Nanobody substitutions against a bacterial DUF3892 domain-containing protein

The target is a bacterial DUF3892 domain-containing protein: MAVRIICINKSEGYHENPHEAVSYYGWENEMTKERGRTDRVTMVKFMKEGGSAYVTDRFEKKVYCQVKKSSRGTEFLQTTSDGRLTNNLLELLECR

The starting binder is a nanobody, numbered sequentially along its chain: EVQLVESGGGLVQAGGSLRLSCVASGITSNLDSMAWYRQPPGNERDWVATIIRSLIGYADSVKGRFTVSRDNAKNTLYLQMNSLEPEDTATYYCWDEERDIWGQGTLVTVSS

Backbone model:
Amino acid sequence: MAVRIICINKSEGYHENPHEAVSYYGWENEMTKERGRTDRVTMVKFMKEGGSAYVTDRFEKKVYCQVKKSSRGTEFLQTTSDGRLTNNLLELLECR
Amino acid sequence: EVQLVESGGGLVQAGGSLRLSCVASGITSNLDSMAWYRQPPGNERDWVATIIRSLIGYADSVKGRFTVSRDNAKNTLYLQMNSLEPEDTATYYCWDEERDIWGQGTLVTVSS
Repeated sequence: MAVRIICINKSEGYHENPHEAVSYYGWENEMTKERGRTDRVTMVKFMKEGGSAYVTDRFEKKVYCQVKKSSRGTEFLQTTSDGRLTNNLLELLECR
Repeated sequence: EVQLVESGGGLVQAGGSLRLSCVASGITSNLDSMAWYRQPPGNERDWVATIIRSLIGYADSVKGRFTVSRDNAKNTLYLQMNSLEPEDTATYYCWDEERDIWGQGTLVTVSS
């Protein structure tokens, strides 16, 4: 099953990797449009269990996420496009 | 065939708690995408909560009061309902999204 990431929440403070600042991901079930908000650790677990997550770019194309690890060992989600890492998640609005 | 059976409904006073269960039988894989819906008397079926693997979402009207969980070893989905209000009176259904299968429902009546 796939979810669309629609917003993020960032924690304050210093983060060497800006993706480590994401504390929560707001998501929408692709099929039903029902929504939830999930912390980073649990979102990583969802991905490792075979879950799929994406954002929609300005052209309404799906840009899929994958799990990445920082030099400090922190796991997070990051988008990829054509084999390249992209920062589409960081451009999302804060979840209210 | 795959079947879902809800249980745990009943009569409870406002402010009370109930735990609903949804037991799945005849499945060969995990209950990865499941939901709770409810149908108040004379009204349409409303979304309550969703669980997709480890992701969980709630309708605004129940957030903070209801908790969904799953025990894969028992093929069971739970809905813990706290701080119940008369407006929570409804027949509660579990739904398996992947298989598009509904349970028969369990009635919850919350009296003032």

All structures and effects described here are computed predictions, and none has been confirmed by experiment.

The first candidate changes binder Glu97 to Lys in CDR3, where the glutamate hydrogen bonds to target Asn29. The prediction marks it as probably a far worse binder, and the starting design remains the incumbent, the best design so far. No reliable binding geometry emerges for the variant. Lysine reverses the charge and its side chain cannot accept a hydrogen bond, so it may be a poor partner for Asn29.

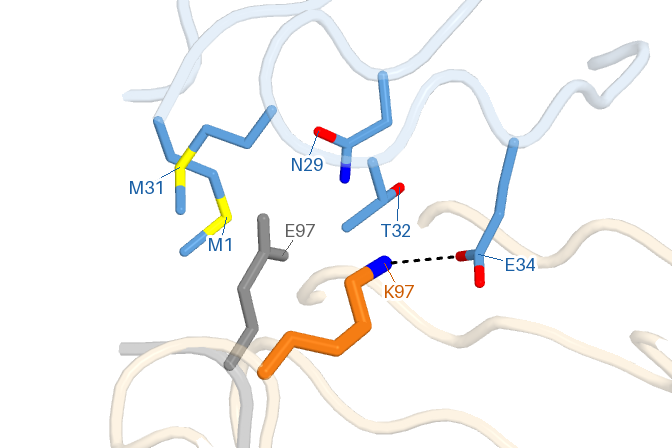
Binder Glu97 to Lys near target Met1, Asn29, Met31, Thr32 and Glu34, with the old side chain in gray, the new one in orange and target residues in blue. Dashes in these pictures mark polar contacts in a single prediction; a bond that most other predictions lack is treated as absent in the text.

In CDR1, the next candidate changes Ser33 to Thr. The serine only grazes target Met1. Predicted affinity is improved, and this candidate becomes the incumbent. Thr33 lightly contacts both Met1 and Asn29 of the target. Its extra methyl group may fill a little space while the hydroxyl is retained, although such faint contacts explain little.

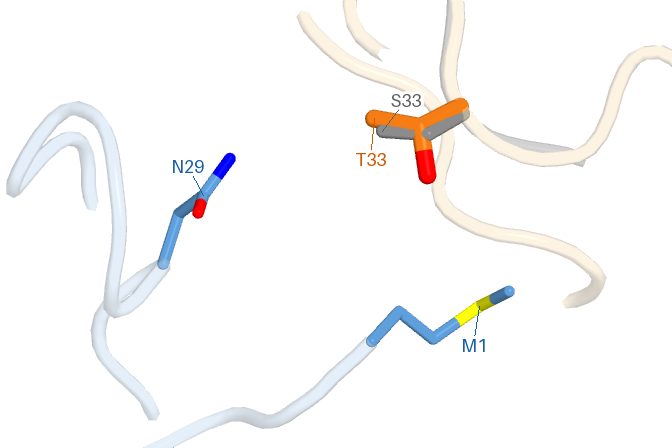
Binder Ser33 to Thr beside target Met1 and Asn29.

Leu55 to Thr alters a CDR2 residue that nestles among target Val3, Trp27, Thr38, Met43 and Phe46. The expected effect on affinity is strongly detrimental, so the incumbent stays. The variant cannot be placed on the target with confidence. Threonine is shorter and more polar than leucine, which probably suits this largely hydrophobic patch poorly.

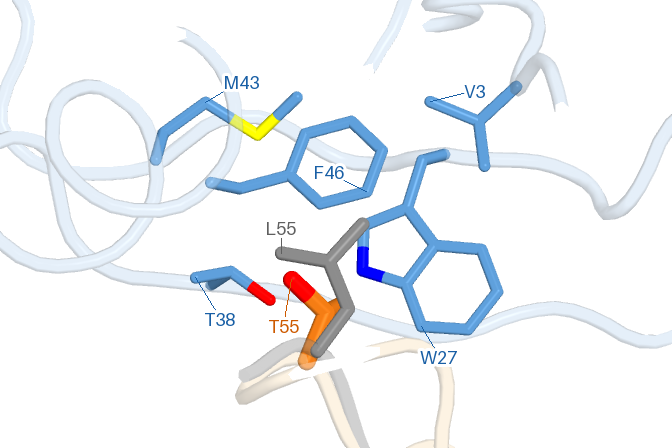
Binder Leu55 to Thr, overlaid on the incumbent's pose, with target Val3, Trp27, Thr38, Met43 and Phe46.

Leu55 to Val puts a nonpolar side chain at the same patch, where the leucine spans target strand and helix residues. Computationally, this candidate binds far less favorably than the incumbent and is set aside. Its contacts are too uncertain to describe. Hydrophobic character alone appears insufficient, and valine may lack the reach of leucine or branch too near the backbone.

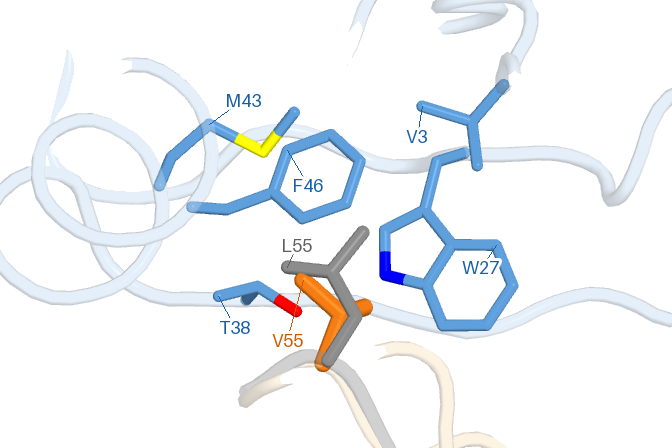
Binder Leu55 to Val, overlaid on the incumbent's pose, with target Val3, Trp27, Thr38, Met43 and Phe46.

Trp95 to Asn replaces a CDR3 ring that rests against target Thr32. The result is predicted to be a worse binder, and Trp95 is kept. Asn95 makes no consistent contact with the target. Nearby, binder Glu97 loses its packing against target Met31 and now lies close to the like charge of target Glu34. The tryptophan may therefore both supply contact surface and help position its neighbor.

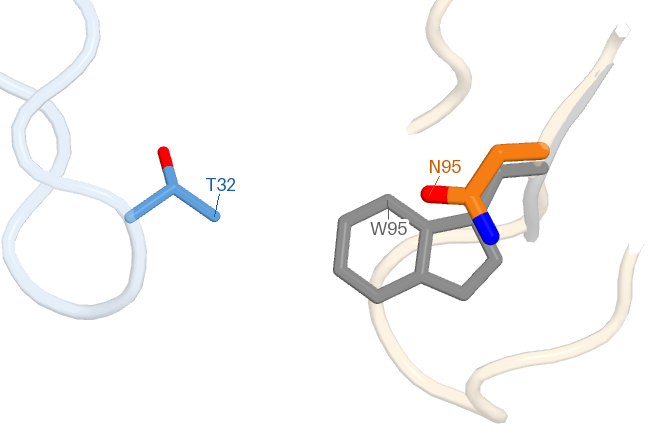
Binder Trp95 to Asn beside target Thr32.

Leu55 to Arg returns to the binder leucine that contacts target Val3, Trp27, Thr38, Met43 and Phe46. Modelled affinity is severely compromised, and the incumbent is unchanged. The prediction settles on no trustworthy complex. Arginine has ample length, but burying its bulky charged tip among mostly nonpolar residues is likely to be costly.

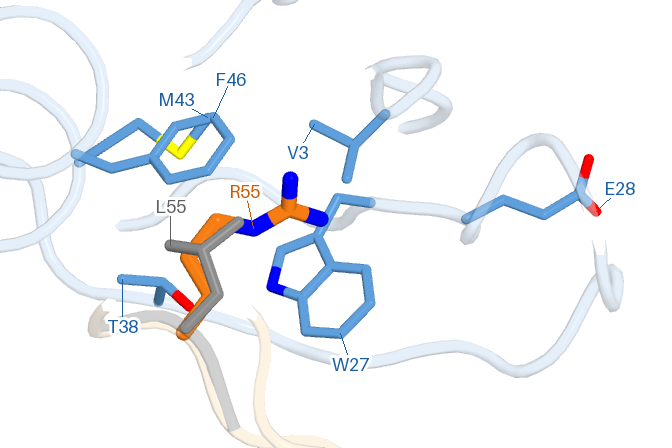
Binder Leu55 to Arg, overlaid on the incumbent's pose, with target Val3, Trp27, Glu28, Thr38, Met43 and Phe46.

The next candidate combines Thr33 to Val in CDR1 with Ile52 to Phe and Ser54 to Ala in CDR2. In the incumbent, Thr33 brushes target Met1 and Asn29, Ile52 sits against target Met1, Trp27 and Asn29, and Ser54 lightly contacts target Thr42, Lys45, Phe46 and Glu49. The predicted effect on affinity is highly detrimental, and none of the substitutions is retained. The bound arrangement becomes uncertain. Phenylalanine might crowd the space that isoleucine occupies, or the lost hydroxyls might matter, but the effects cannot be separated.

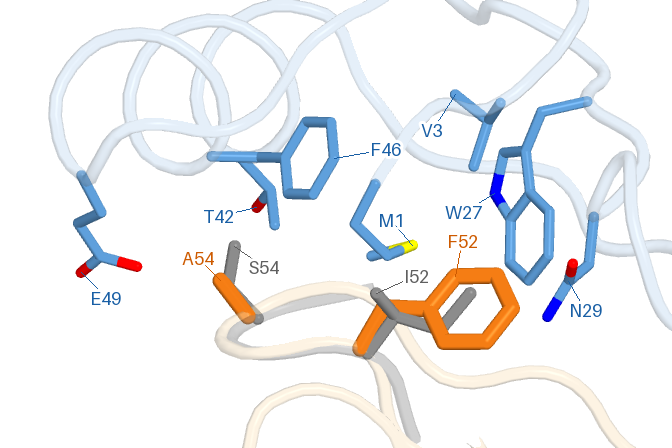
Binder Ile52 to Phe and Ser54 to Ala with target Met1, Val3, Trp27, Asn29, Thr42, Phe46 and Glu49.

Glu97 to Gln swaps an acid for its amide in CDR3, where the glutamate hydrogen bonds to target Asn29 and lies against target Met31. In the computation, this candidate binds more favorably than the incumbent and replaces it. Gln97 preserves both interactions. Elsewhere, binder Ser54 gains a hydrogen bond to target Glu49, and binder Trp95 gains packing against target Met31. Glutamine plausibly keeps a useful shape and hydrogen bond acceptor while removing a negative charge from the neighborhood of target Glu34.

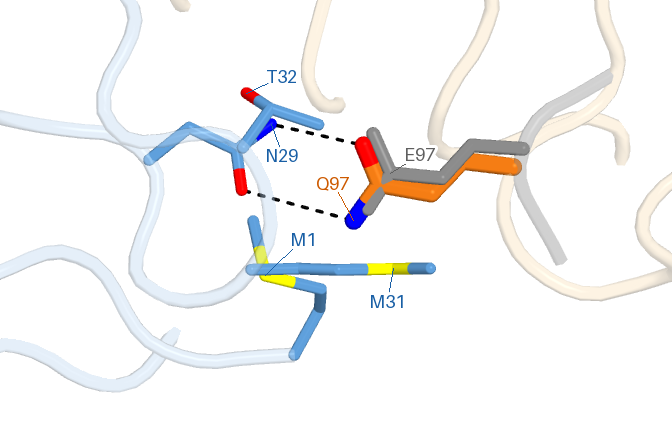
Binder Glu97 to Gln with target Met1, Asn29, Met31 and Thr32.

Arg53 to Tyr in CDR2 comes together with Glu98 to Asp and Asp100 to Asn in CDR3. The arginine lies along target Phe46, Glu49 and Gly50 and hydrogen bonds to the Glu49 backbone, while neither CDR3 residue has a persistent target contact. The combination is predicted to be a better binder, and all three substitutions pass into the new incumbent. Tyr53 covers the same target residues and extends to Gly51. The arginine's hydrogen bond disappears, as does one from binder Ser54 to the backbone of target Phe46, and Asp98 and Asn100 remain unengaged. Broader aromatic packing is a plausible source of the gain, but the tyrosine cannot be credited apart from the CDR3 changes.

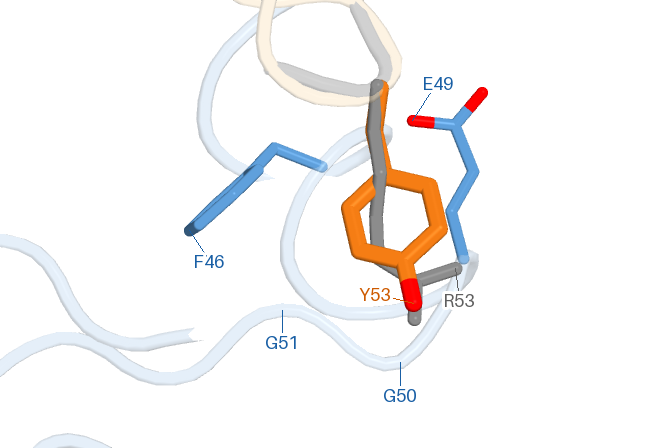
Binder Arg53 to Tyr with target Phe46, Glu49, Gly50 and Gly51.

Leu55 to Lys introduces a long, flexible side chain where the binder leucine meets target Val3, Trp27, Thr38, Met43 and Phe46. Predicted affinity is heavily compromised, so leucine stays. No dependable placement is found for this candidate. As with arginine, the hydrocarbon stem probably cannot compensate for bringing a charge into a nonpolar site.

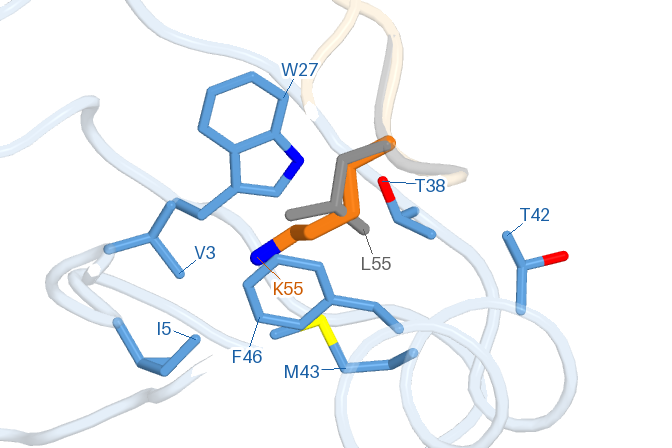
Binder Leu55 to Lys, overlaid on the incumbent's pose, with target Val3, Ile5, Trp27, Thr38, Thr42, Met43 and Phe46.

Another candidate changes Tyr53 to Leu, Ser54 to Asp and Gly57 to Ser, all in CDR2. Tyr53 covers target Phe46 and Glu49 through Gly51, Ser54 hydrogen bonds to target Glu49 through its backbone and side chain, and Gly57 skims target Trp27, Arg35 and Gly36. The computed effect on affinity is very detrimental, and the incumbent stands. The complex is too poorly defined to show new contacts. Repulsion between binder Asp54 and target Glu49 is one possible cause, although either of the other substitutions could contribute.

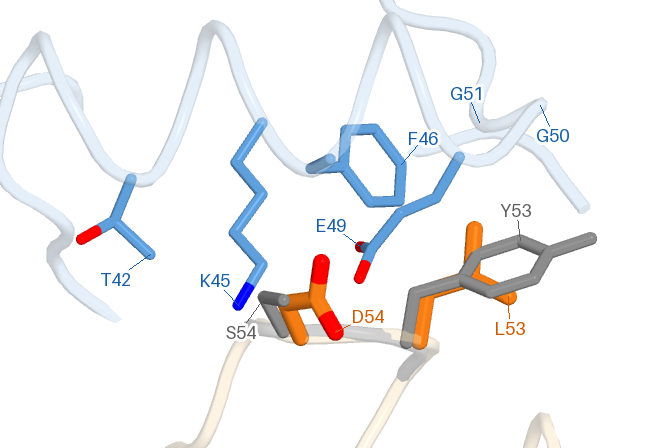
Binder Tyr53 to Leu and Ser54 to Asp, overlaid on the incumbent's pose, with target Thr42, Lys45, Phe46, Glu49, Gly50 and Gly51.

Tyr53 to Ser, made alone, replaces the binder ring lying over target Phe46, Glu49, Gly50 and Gly51. Computationally, the candidate binds less favorably than the incumbent and is not kept. Ser53 still contacts Phe46 and forms a hydrogen bond to Glu49, but packing against the glycines is gone, and the backbone of binder Ser54 loses its hydrogen bond to Glu49. Broad coverage seems more valuable here than a new polar contact.

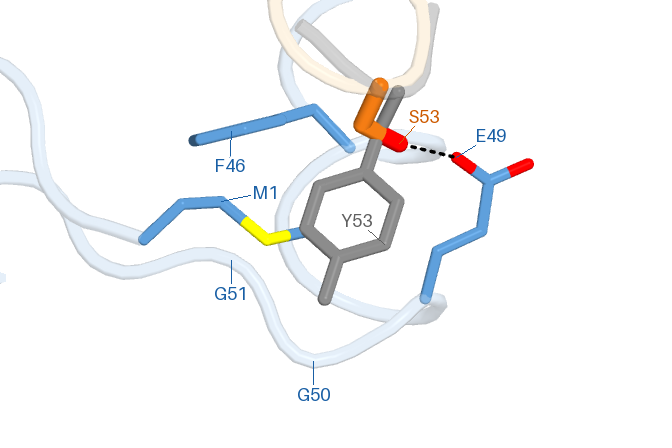
Binder Tyr53 to Ser with target Met1, Phe46, Glu49, Gly50 and Gly51.

Ile56 to Val shortens a CDR2 side chain in glancing contact with target Trp27, Gly36, Arg37 and Thr38. By prediction this is probably a neutral change, and the incumbent keeps Ile56. Valine makes the same light contacts, which suggests that the extra carbon of isoleucine contributes little to the interface.

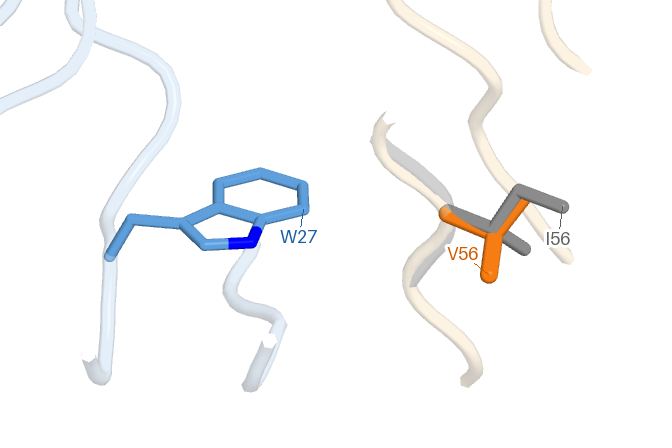
Binder Ile56 to Val beside target Trp27.

Gly57 to Ile adds a branched side chain where CDR2 passes lightly over target Trp27, Arg35 and Gly36. Expected affinity is greatly compromised, and glycine is retained. The variant has no well-defined position on the target. There may be too little room for isoleucine against the target strands, or the binder may need a backbone conformation that favors glycine.

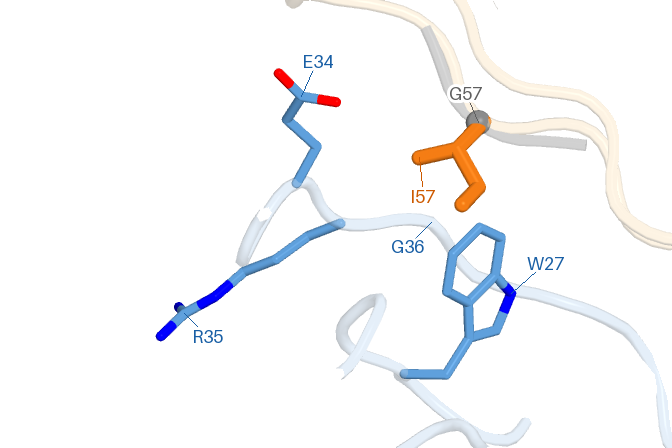
Binder Gly57 to Ile, overlaid on the incumbent's pose, with target Trp27, Glu34, Arg35 and Gly36.

Thr50 to Ala trims a CDR2 residue that only just reaches target Asn29 and Glu34. The modelled effect on affinity is detrimental, leaving the incumbent in place. Ala50 has no lasting contact with the target. Light as its contacts are, threonine may help fill this polar part of the interface or support neighboring binder side chains.

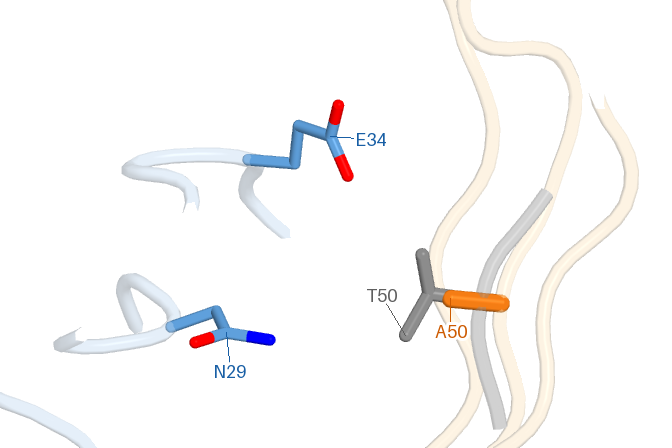
Binder Thr50 to Ala beside target Asn29 and Glu34.

Leu55 to Asn places an amide of roughly similar shape where the binder leucine engages target Val3, Trp27, Thr38, Met43 and Phe46. In the prediction, this candidate binds much less favorably than the incumbent and is dropped. It yields no credible bound structure. Taken with the other substitutions here, this suggests that the site needs both the reach of leucine and its nonpolar surface.

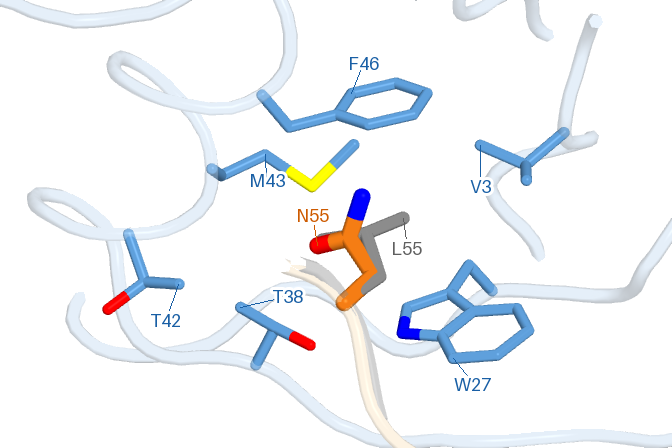
Binder Leu55 to Asn, overlaid on the incumbent's pose, with target Val3, Trp27, Thr38, Thr42, Met43 and Phe46.

Gln97 to Ile changes the CDR3 residue that leans on target Met1 and Met31 and hydrogen bonds to target Asn29. The computation points to a far worse binder, so glutamine remains. New contacts cannot be assigned reliably. Isoleucine is chemically compatible with methionines, but like lysine it lacks the side-chain oxygen that glutamate and glutamine can offer Asn29, and its early branching may also fit poorly.

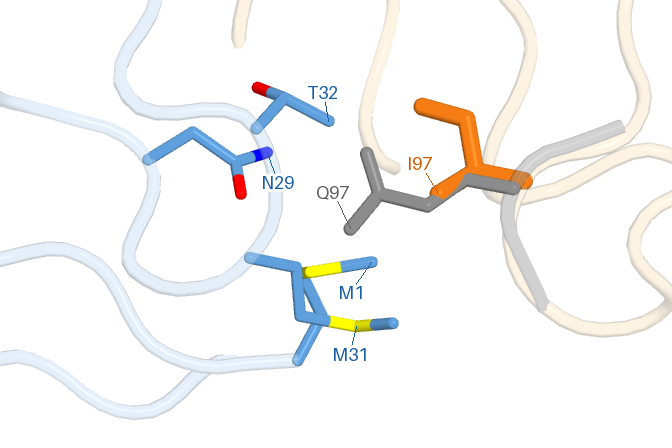
Binder Gln97 to Ile with target Met1, Asn29, Met31 and Thr32.

Thr50 to Asn exchanges one polar CDR2 residue for another, at a site in slight contact with target Asn29 and Glu34. Computed affinity is sharply compromised, and the incumbent is kept. Asn50 packs against target Trp27, while Trp47 in the binder framework loses its hydrogen bond to target Glu34. The amide may disturb the polar arrangement around Glu34 at a cost that outweighs the new contact. Since alanine also fares worse, the particular size and shape of threonine seem to matter.

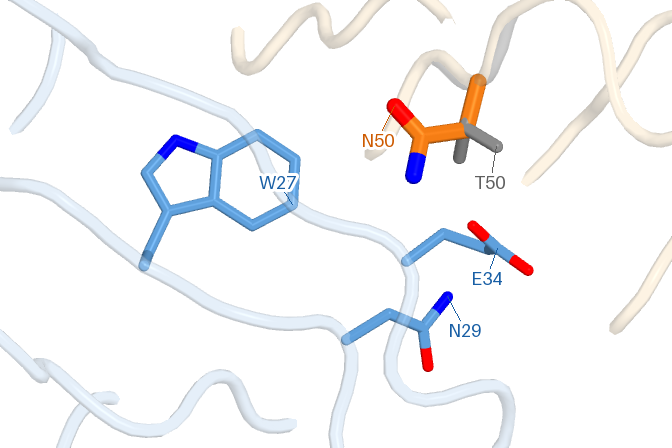
Binder Thr50 to Asn with target Trp27, Asn29 and Glu34.

The best design overall carries Ser33 to Thr, Arg53 to Tyr, Glu97 to Gln, Glu98 to Asp and Asp100 to Asn. It is predicted to bind far better than the starting nanobody, and its interface is modelled with confidence.

Its sequence is: EVQLVESGGGLVQAGGSLRLSCVASGITSNLDTMAWYRQPPGNERDWVATIIYSLIGYADSVKGRFTVSRDNAKNTLYLQMNSLEPEDTATYYCWDQDRNIWGQGTLVTVSS

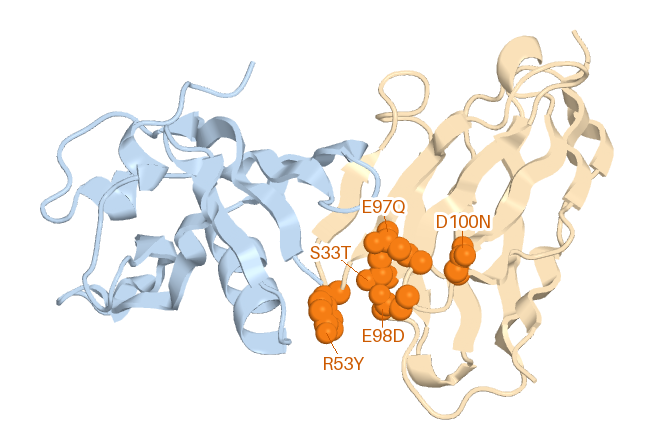
The whole final complex, with the target in pale blue, the binder in pale orange and the side chains that differ from the start as orange spheres.

Against this target, the predictions favor a hydrophobic center supplied by CDR2. Binder Leu55 fits among target Val3, Trp27, Thr38, Met43 and Phe46, with binder Ile52 alongside on target Met1, Trp27 and Asn29. Binder position 53 appears to suit a broad side chain such as tyrosine, covering target Phe46 and Glu49 through Gly51, next to a serine at 54 that hydrogen bonds to Glu49. In CDR3, they favor a large ring at 95 against target Met31 and Thr32, and a neutral glutamine at 97 to pair with target Asn29. Framework Tyr37 and Trp47 hydrogen bond to target Glu34, although neither is varied here. At the lightly contacting binder positions 33 and 50, threonine is the preferred residue among those tried.

The predictions disfavor shorter, polar or charged replacements for binder Leu55, lysine or isoleucine at 97, small polar residues at 53 and 95, and bulk at Gly57. They also suggest caution with acidic side chains near target Glu34 and Glu49. Light contact does not mean that a position is free to change: binder position 56 tolerates valine, whereas the substitutions tried alone at 50 and 57 all lower predicted affinity.